The target was a nucleotidyltransferase domain-containing protein from Bacillota.

Target sequence: MPEASSDSRKNNSKARNTDLGEPISSLVHILSQVSEIERVILFGSRARGDHEERSDIDLAVDAPNMEIAKWDETCLLMAENSKTLLAIDLIWLQRAPNRLVQRIQSEGVIVFERENQSIH

Starting nanobody, numbered sequentially from its first residue: QVQLQESGGGLVQAGGSLRLSCAASGRTDGISEIAWFRQTPGKEREFVAAIYWDDGETLYADSVKGRLTISRGNAKNTVSLQMNVLKPDDTAVYYCAAFRDSPYSAWLYWGQGTQVTVSS

Predicted structure:
């Protein structure tokens, strides 16, 4: 899909790609410790680059083999270990409605992807 | 967006009591539980107590059972934490958190915190 956009937000795309630092890096690190998580995707205003300093952190979790009990544990892990007081919205990609998944796919930035062990 | 405001913190002597309050405002329709966490310098944020919105069930960390009581406050969308027989180890910043937990989403909102200091 071409990156063409007809509005002025297209001209601000560079800012959207530069703000993965803290606190997002720390949150992604927490999620990466959960072996069932295959990918973490940043979406919403922070992925689009139109966020404010106090904007929510919207993260989608791609975890096809995760069970609900592990999801609950992951949410608690985030609450106990996060270093931010910013609002966090976690979406379990496999349970999300199709429209939300399509939005995440269209605007999201993969911020963690688990490497499969190579058979080489 | 959900905004949370804590109140009631302060200085208290060991063995004393204190009542914290948390008021939620904004888009509160989705709140499934309100919880208290606490943090001392150099340590991870620690779960203290939670109350589930639908049925009023409560949950407590082992370290506070029998001394702390979480309950709904008198005003709509408020929660109180009654803290009795306080110990110096209870000294911390206490944070209110609001959670939503649904089949595909968990979001987590934080207050700014209120300091509790228990002197020996």
């Amino acid at each position: 899909m071409p990156e063409a956009s007809s509005d002025s937000r297209k001209n601000n795309s560079k800012a959207r790609n530069t703000d993965l630092g803290e606190p997002i890096s720390s949150l992604v690190h927490i999620l990466s410790q959960v072996s069932e998580i295959e990918r973490v995707i940043l979406f919403g205003s922070r992925a689009r680059g139109d966020h404010e300093e106090r904007s929510d952190i919207d993260l989608a979790v791609d975890a096809p083999n995760m069970e609900i009990a592990k999801w609950d544990e992951t949410c608690l892990l985030m609450a106990e270990n996060s270093k931010t007081l910013l609002a966090i919205d976690l979406i379990w990609l496999q349970r999300a409605p199709n429209r939300l998944v399509q939005r995440i796919q269209s605007e999201g930035v993969i911020v963690f992807e688990r490497e499969n062990q190579s058979i080489h | 967006q959900v905004q949370l405001q804590e109140s009631g913190g302060g200085l208290v002597q060991a063995g004393g009591s204190l009542r914290l309050s948390c008021a939620a405002s904004g888009r509160t329709d989705g709140i499934s539980e309100i919880a208290w966490f606490r943090q001392t310098p150099g340590k991870e944020r620690e779960f203290v107590a939670a109350i589930y919105w639908d049925d009023g069930e409560t949950l407590y960390a082992d370290s506070v059972k029998g001394r702390l009581t979480i309950s709904r406050g008198n005003a709509k969308n408020t929660v109180s934490l009654q803290m009795n027989v306080l110990k110096p180890d209870d000294t911390a910043v206490y944070y209110c958190a609001a959670f939503r937990d649904s089949p595909y989403s968990a979001w987590l909102y934080w207050g700014q915190g209120t300091q509790v200091t228990v002197s020996s």

No binding experiment was carried out; both the structures and the effects described below were computed by a structure prediction model.

## Ala106Tyr

The first mutation lay in CDR3 of the nanobody, the starting design serving as the parent. Ala106 packed against the target's Cys75, a helix residue, and its backbone paired with that of Leu90 on a neighbouring strand. Tyrosine offered a much larger, aromatic side chain with a polar hydroxyl.

Against the parent, Ala106Tyr was predicted to leave the nanobody an essentially unchanged binder. The backbone pairing with Leu90 persisted, and Tyr106 packed on Leu90 as well as Cys75. The extra contact brought no predicted gain, possibly because the hydroxyl was poorly suited to such apolar surroundings. The starting design remained the parent.

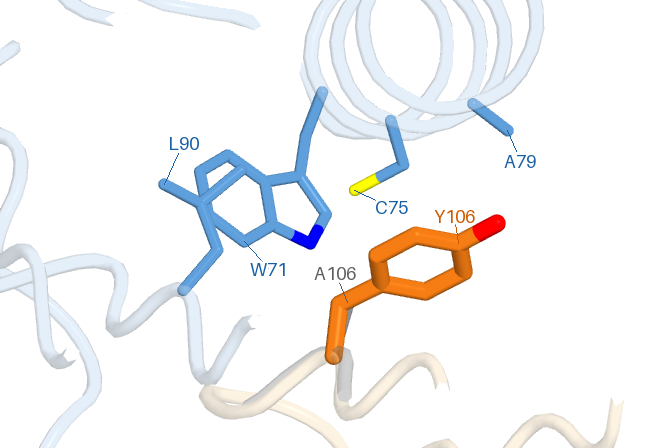
Close-up of Ala106Tyr with target residues Trp71, Cys75, Ala79 and Leu90; the old side chain is gray, the new one orange and the target's residues blue. Throughout, dashed lines are the polar contacts of just the one model drawn; the text counts only contacts that most of the models share.

## Ala106Phe

The same alanine was next replaced by phenylalanine, which has the ring of tyrosine without its hydroxyl. The residue being replaced still had only its packing on Cys75 and its backbone pairing with Leu90.

The predicted change in binding for Ala106Phe was an increase, plain in size. Phe106 packed on the target's Cys75 and Leu90 and kept the backbone hydrogen bond. These were the same contacts listed for tyrosine, so they do not separate the two variants; the likelier distinction is that a wholly apolar ring sits more comfortably beside Cys75 and Leu90. Ala106Phe was carried forward into the parent.

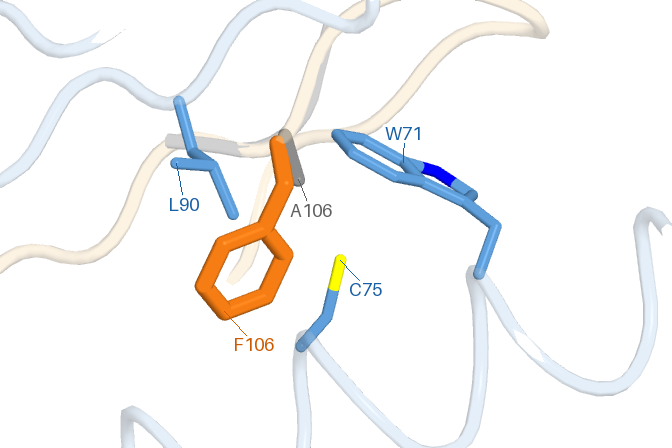
Close-up of Ala106Phe with target residues Trp71, Cys75 and Leu90.

## Ser105Asp

Ser105, also in CDR3, made only slight contact with the target's Trp71, Asp89, Leu90 and Ile91. Aspartate introduced a negative charge at this lightly engaged position.

The takeaway for Ser105Asp was that predicted binding deteriorated severely. The model no longer placed the binder with confidence, so no new contacts could be read. A plausible reason is that the added charge was unwelcome near the target's own Asp89 and its apolar neighbours. The parent was retained.

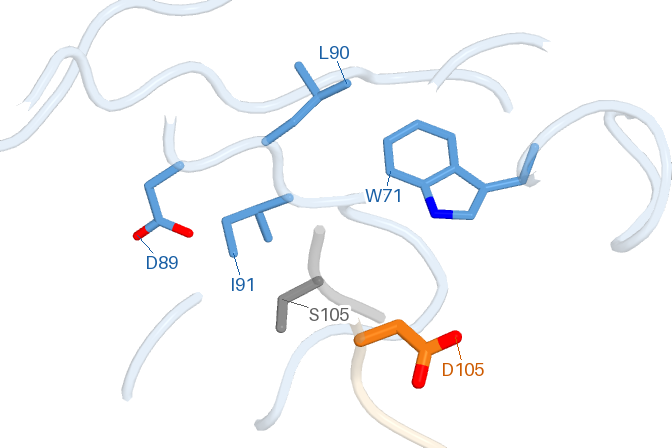
Close-up of Ser105Asp with target residues Trp71, Asp89, Leu90 and Ile91.

## Phe106Trp/Leu108Tyr

This variant changed two CDR3 residues. Phe106 packed on the target's Cys75 and Leu90 and paired with the backbone of Leu90; Leu108 packed on Ala79 and paired with the backbone of Ile88. Both mutations introduced larger aromatic side chains.

The outcome of the double mutation for engagement of the target was a large predicted loss. No reliable placement emerged from the model. Excess bulk against a closely packed surface may have been responsible, but the two mutations were made together and their effects could not be separated here. Neither was kept.

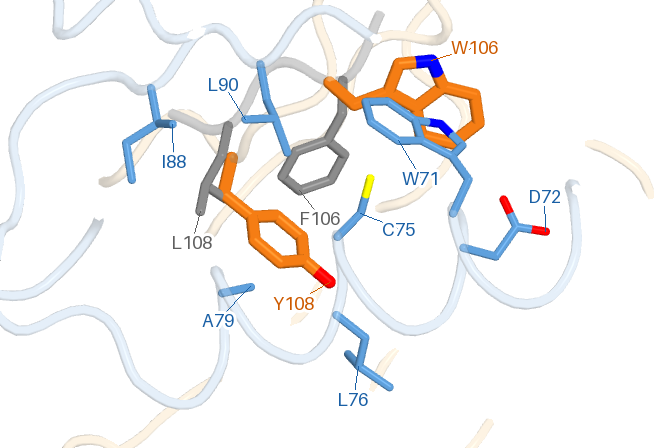
Close-up of Phe106Trp/Leu108Tyr, laid onto the parent's pose, with target residues Trp71, Asp72, Cys75, Leu76, Ala79, Ile88 and Leu90.

## Ser102Asp/Phe106Tyr

Ser102, in CDR3, only grazed the target's Trp71, whereas Phe106 packed on Cys75 and Leu90 and held the backbone pairing with Leu90. The variant placed a negative charge at the first position and restored a hydroxyl-bearing ring at the second.

Introduced into the parent, the pair gave a predicted affinity that was severely compromised, again without a dependable pose. Tyrosine at 106 had earlier been predicted to match alanine, which hints that it was not solely responsible. Aspartate at 102 was never tested alone, however, so the cause remained open. The parent stood.

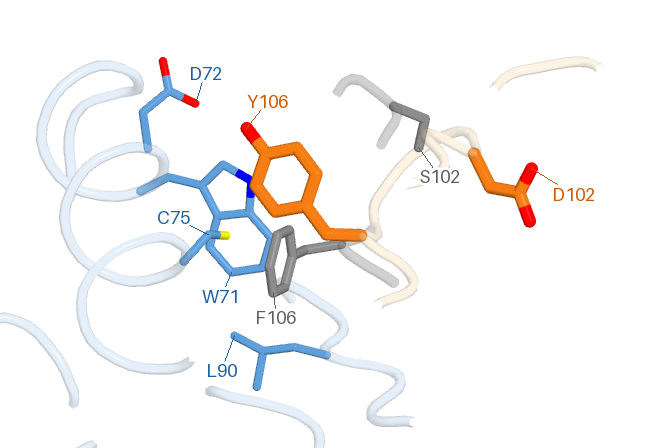
Close-up of Ser102Asp/Phe106Tyr, laid onto the parent's pose, with target residues Trp71, Asp72, Cys75 and Leu90.

## Tyr104Leu

Tyr104 was the most extensively engaged residue of CDR3. Its side chain packed on the target's Ile91, Arg95, Ala96, Pro97 and Leu100, and its backbone paired with that of Trp92. Leucine kept the apolar character but gave up the aromatic ring and its hydroxyl.

Under Tyr104Leu, the predicted affinity moved sharply downward. The interface was not confidently modelled, leaving no replacement contacts to compare. The smaller side chain probably could not cover the same broad patch. The parent was unchanged.

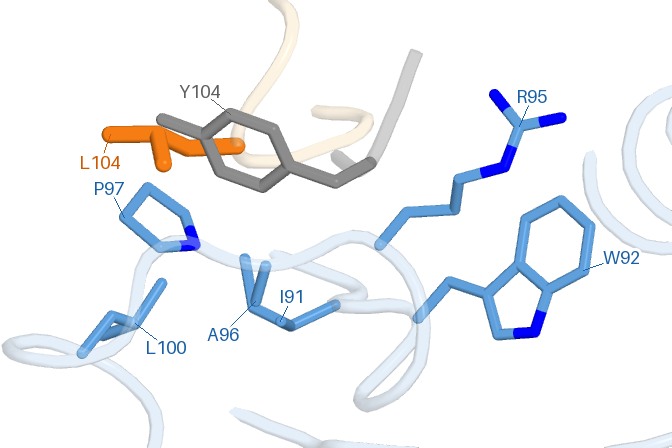
Close-up of Tyr104Leu, laid onto the parent's pose, with target residues Ile91, Trp92, Arg95, Ala96, Pro97 and Leu100.

## Leu108Glu

Leu108 packed on the target's Ala79 while its backbone paired with Ile88. Glutamate exchanged this apolar side chain for a charged one.

Against the parent, Leu108Glu was predicted to leave a much poorer binder. The model could not settle on a binding pose. The likely difficulty was the placement of a negative charge beside apolar Ala79, where nothing in the recorded contacts would compensate for it. The parent kept Leu108.

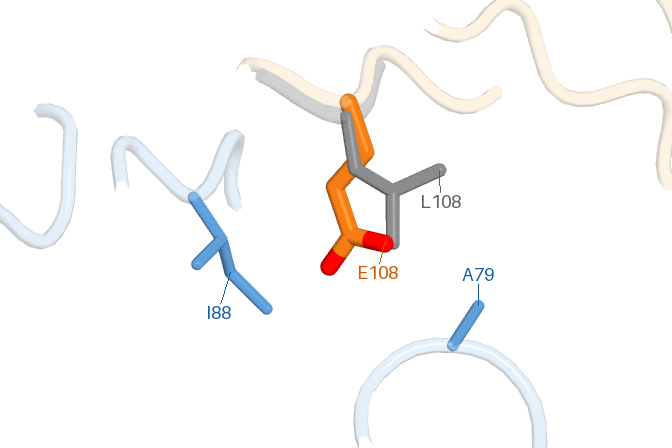
Close-up of Leu108Glu, laid onto the parent's pose, with target residues Ala79 and Ile88.

## Phe106Trp

Here the tryptophan mutation was made alone. In the parent, Phe106 packed on the target's Cys75 and Leu90, with its backbone paired to Leu90.

The predicted change in binding for Phe106Trp was a large decrease, and no trustworthy pose was obtained. Tryptophan at 106 was therefore enough by itself to produce a large predicted loss, although the contribution of Leu108Tyr to the earlier double variant remained unknown. The larger ring system may simply have exceeded the space available. Phe106 was retained.

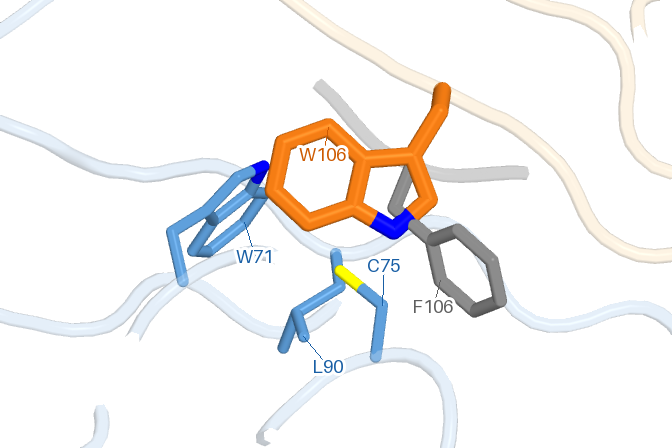
Close-up of Phe106Trp, laid onto the parent's pose, with target residues Trp71, Cys75 and Leu90.

## Trp107Asp

Trp107, in CDR3, packed on the target's Asp89, a strand residue. Aspartate replaced its large aromatic side chain with a small, negatively charged one.

The takeaway for Trp107Asp was a severe deterioration in predicted binding. The position of the binder became uncertain, so the fate of the contact could not be followed. Repulsion between two like charges, Asp107 of the binder and Asp89 of the target, offers a reasonable explanation. The parent kept Trp107.

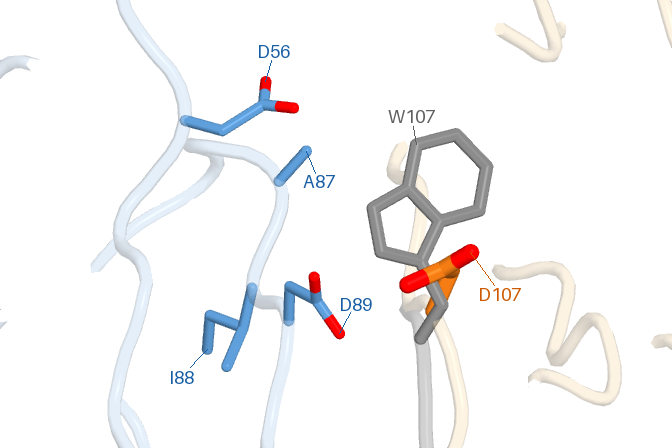
Close-up of Trp107Asp, laid onto the parent's pose, with target residues Asp56, Ala87, Ile88 and Asp89.

## Leu108Gly

At position 108, glycine removed the side chain that packed on the target's Ala79. The residue's other contact, with Ile88, ran through the backbone.

The outcome of Leu108Gly for engagement of the target was a large predicted loss, with no well-defined pose. The result suggests that the apolar side chain itself mattered, although glycine's added flexibility may also have disturbed the loop. Leu108 stayed in the parent.

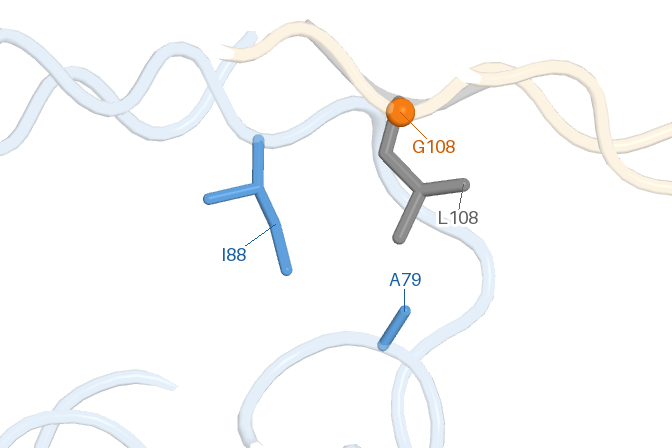
Close-up of Leu108Gly with target residues Ala79 and Ile88.

## Tyr104Val

Valine was then placed at 104, where tyrosine packed across the target's Ile91, Arg95, Ala96, Pro97 and Leu100 and paired with the backbone of Trp92. Like leucine, valine is apolar, but it is smaller still.

Introduced into the parent, Tyr104Val gave a predicted affinity that was heavily compromised. Once more the model offered no secure arrangement. As with leucine, the probable deficit was one of size and aromatic surface. The parent was retained.

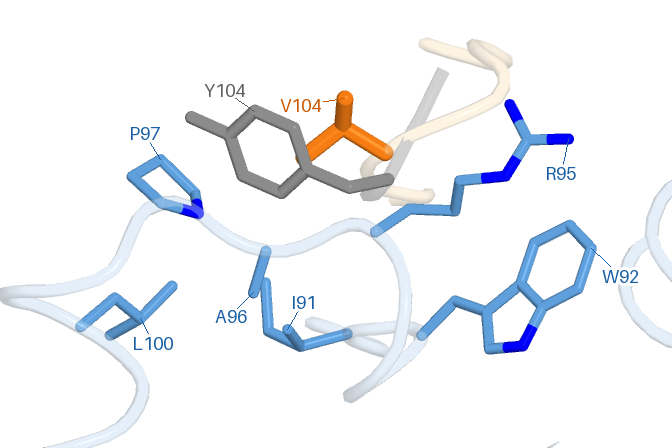
Close-up of Tyr104Val with target residues Ile91, Trp92, Arg95, Ala96, Pro97 and Leu100.

## Trp107Ser

Position 107 was revisited with serine, a small, polar and uncharged replacement for the tryptophan that packed on the target's Asp89.

Under Trp107Ser, the predicted affinity moved strongly upward. Ser107 formed a hydrogen bond with Asp89, while a salt bridge elsewhere, between the binder's Glu44 and the target's Lys83, disappeared. A neutral hydrogen-bonding group probably suited the acidic Asp89 better than either a bulky ring or a second negative charge. Trp107Ser joined Ala106Phe in the parent.

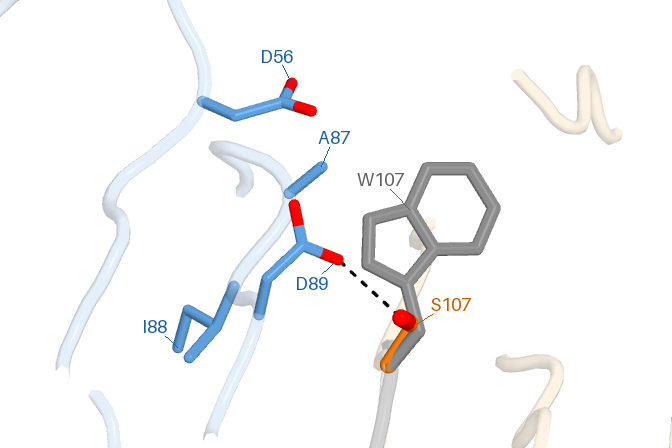
Close-up of Trp107Ser with target residues Asp56, Ala87, Ile88 and Asp89.

## Asp101His/Ser102Thr

Two neighbouring CDR3 residues were changed together. Neither Asp101 nor Ser102 held a steady contact with the target in the current parent. Histidine removed a negative charge, and threonine added a methyl group while keeping the hydroxyl.

Against the parent, Asp101His/Ser102Thr was predicted to leave a better binder, by a plain margin. His101 and Thr102 made no steady target contacts either, so the interface does not explain the gain. An effect on the loop itself is possible, but neither mutation was tested alone. Both were carried forward.

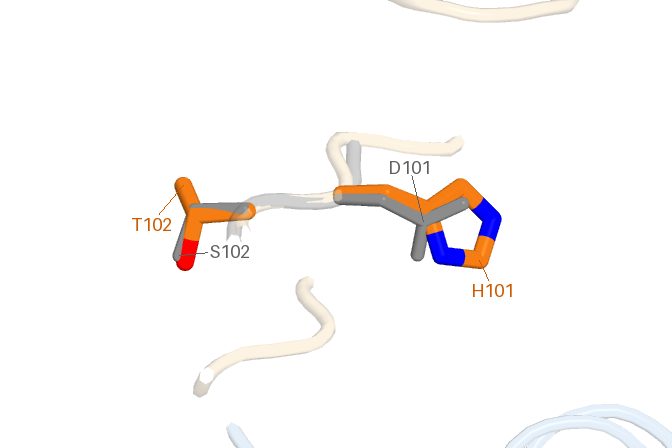
Close-up of Asp101His/Ser102Thr, with no target residue close enough to be drawn.

## Ser105Phe

Ser105 lay lightly against the target's Trp71, Leu90 and Ile91. Phenylalanine offered a large apolar ring in its place.

The predicted change in binding for Ser105Phe was a plain decrease. Phe105 packed on Asp89 and Ile91, and His101 gained a hydrogen bond with Asp72 and packing on Asp72 and Cys75. In exchange, the backbone hydrogen bond from Pro103 to Arg95 was lost, as was the packing of Tyr104 on Ile91 and Leu100. The bulky ring may have gained its contacts at the expense of its neighbours. The parent kept Ser105.

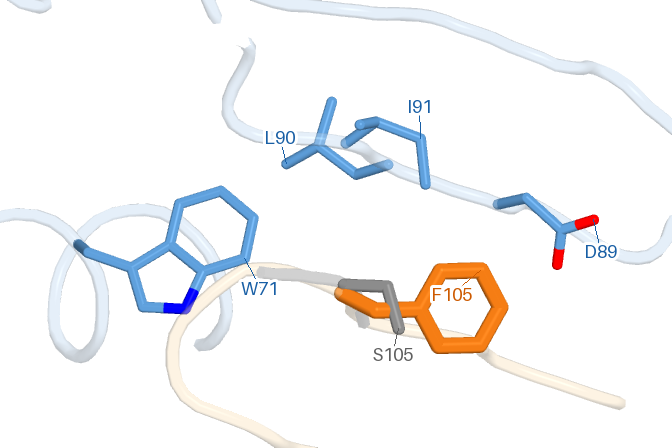
Close-up of Ser105Phe with target residues Trp71, Asp89, Leu90 and Ile91.

## Tyr104Asn

Asparagine, small and polar, replaced the tyrosine that spanned the target's Ile91, Arg95, Ala96, Pro97 and Leu100 and paired with the backbone of Trp92.

The takeaway for Tyr104Asn was that predicted binding deteriorated greatly. This time contacts could be read: Asn104 kept the backbone pairing and packed on Arg95 and Ala96, but its contacts with Ile91, Pro97 and Leu100 were gone, as was the hydrogen bond from Pro103's backbone to Arg95. Backbone pairing alone was apparently insufficient without a broad aromatic side chain. Tyr104 was retained.

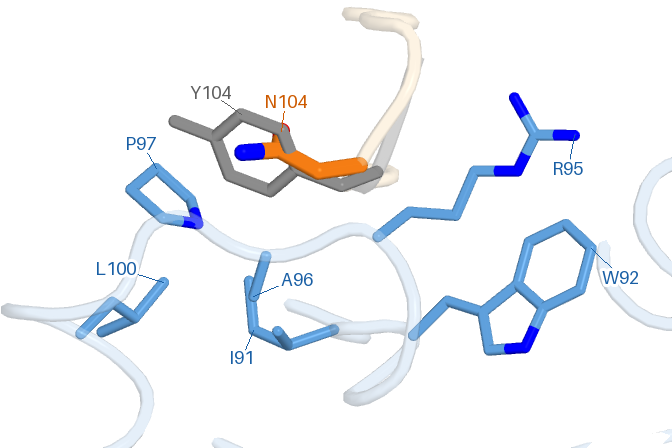
Close-up of Tyr104Asn with target residues Ile91, Trp92, Arg95, Ala96, Pro97 and Leu100.

## Pro103Asp

Pro103, in CDR3, contributed a backbone hydrogen bond to the target's Arg95. Aspartate brought a negative charge close to this positively charged residue.

The outcome of Pro103Asp for engagement of the target was essentially no predicted change. Asp103 packed on Arg95 and formed a salt bridge with it, and His101 gained contacts with Asp72 and Cys75. Tyr104, however, lost its packing on Ile91 and Leu100, which may have offset the new attraction. The mutation was not carried forward.

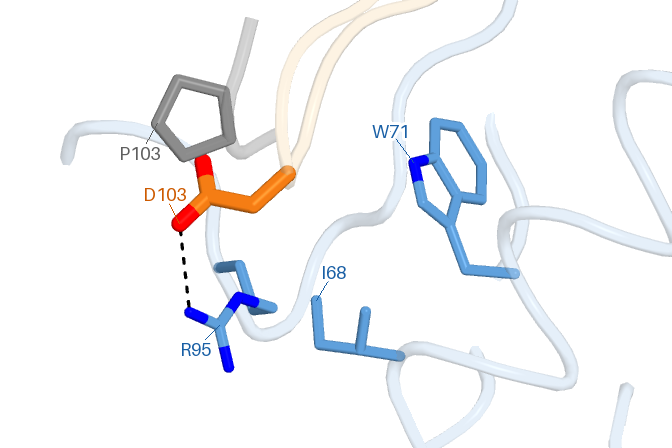
Close-up of Pro103Asp with target residues Ile68, Trp71 and Arg95.

## The final design and what the target favours

The best design overall was therefore the parent established by Asp101His/Ser102Thr, which also carried Ala106Phe and Trp107Ser. It was predicted to bind far better than the starting nanobody.

Final nanobody: QVQLQESGGGLVQAGGSLRLSCAASGRTDGISEIAWFRQTPGKEREFVAAIYWDDGETLYADSVKGRLTISRGNAKNTVSLQMNVLKPDDTAVYYCAAFRHTPYSFSLYWGQGTQVTVSS

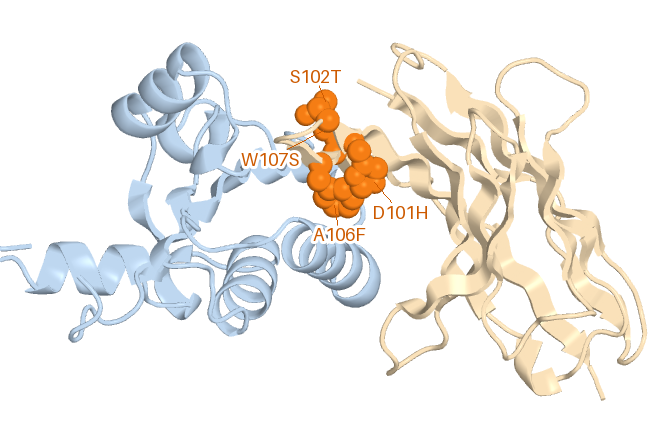
The whole final complex, with the target pale blue, the binder pale orange and the side chains that differ from the start shown as orange spheres.

The predictions favour a CDR3 that pairs with the target's strand through its backbone and fits its side chains closely to the surface around it. Position 104 calls for tyrosine, whose broad aromatic surface covers Ile91, Arg95, Ala96, Pro97 and Leu100; leucine, valine and asparagine were all predicted to be far worse. Position 106 favours phenylalanine against Cys75 and Leu90: tyrosine was predicted to be no better than alanine, and tryptophan caused a large loss. At 108, leucine suits the apolar contact with Ala79, and both glutamate and glycine should be avoided. Tyrosine there was tried only alongside Trp106, so its own effect is unknown.

Opposite Asp89, position 107 favours a small, neutral, polar residue such as serine over tryptophan, and especially over aspartate. Serine also remains the best choice tested at 105, where both a negative charge and a large ring were predicted to weaken binding. Position 103 appears more tolerant, since proline and aspartate ranked about equally. Histidine at 101 and threonine at 102 are favoured only as a pair, for reasons the contacts do not reveal, and aspartate at 102 remains suspect rather than excluded. The framework residues Phe37, Arg45, Tyr95 and Trp110 also contact the target in the final model, but none was varied, so their importance is untested.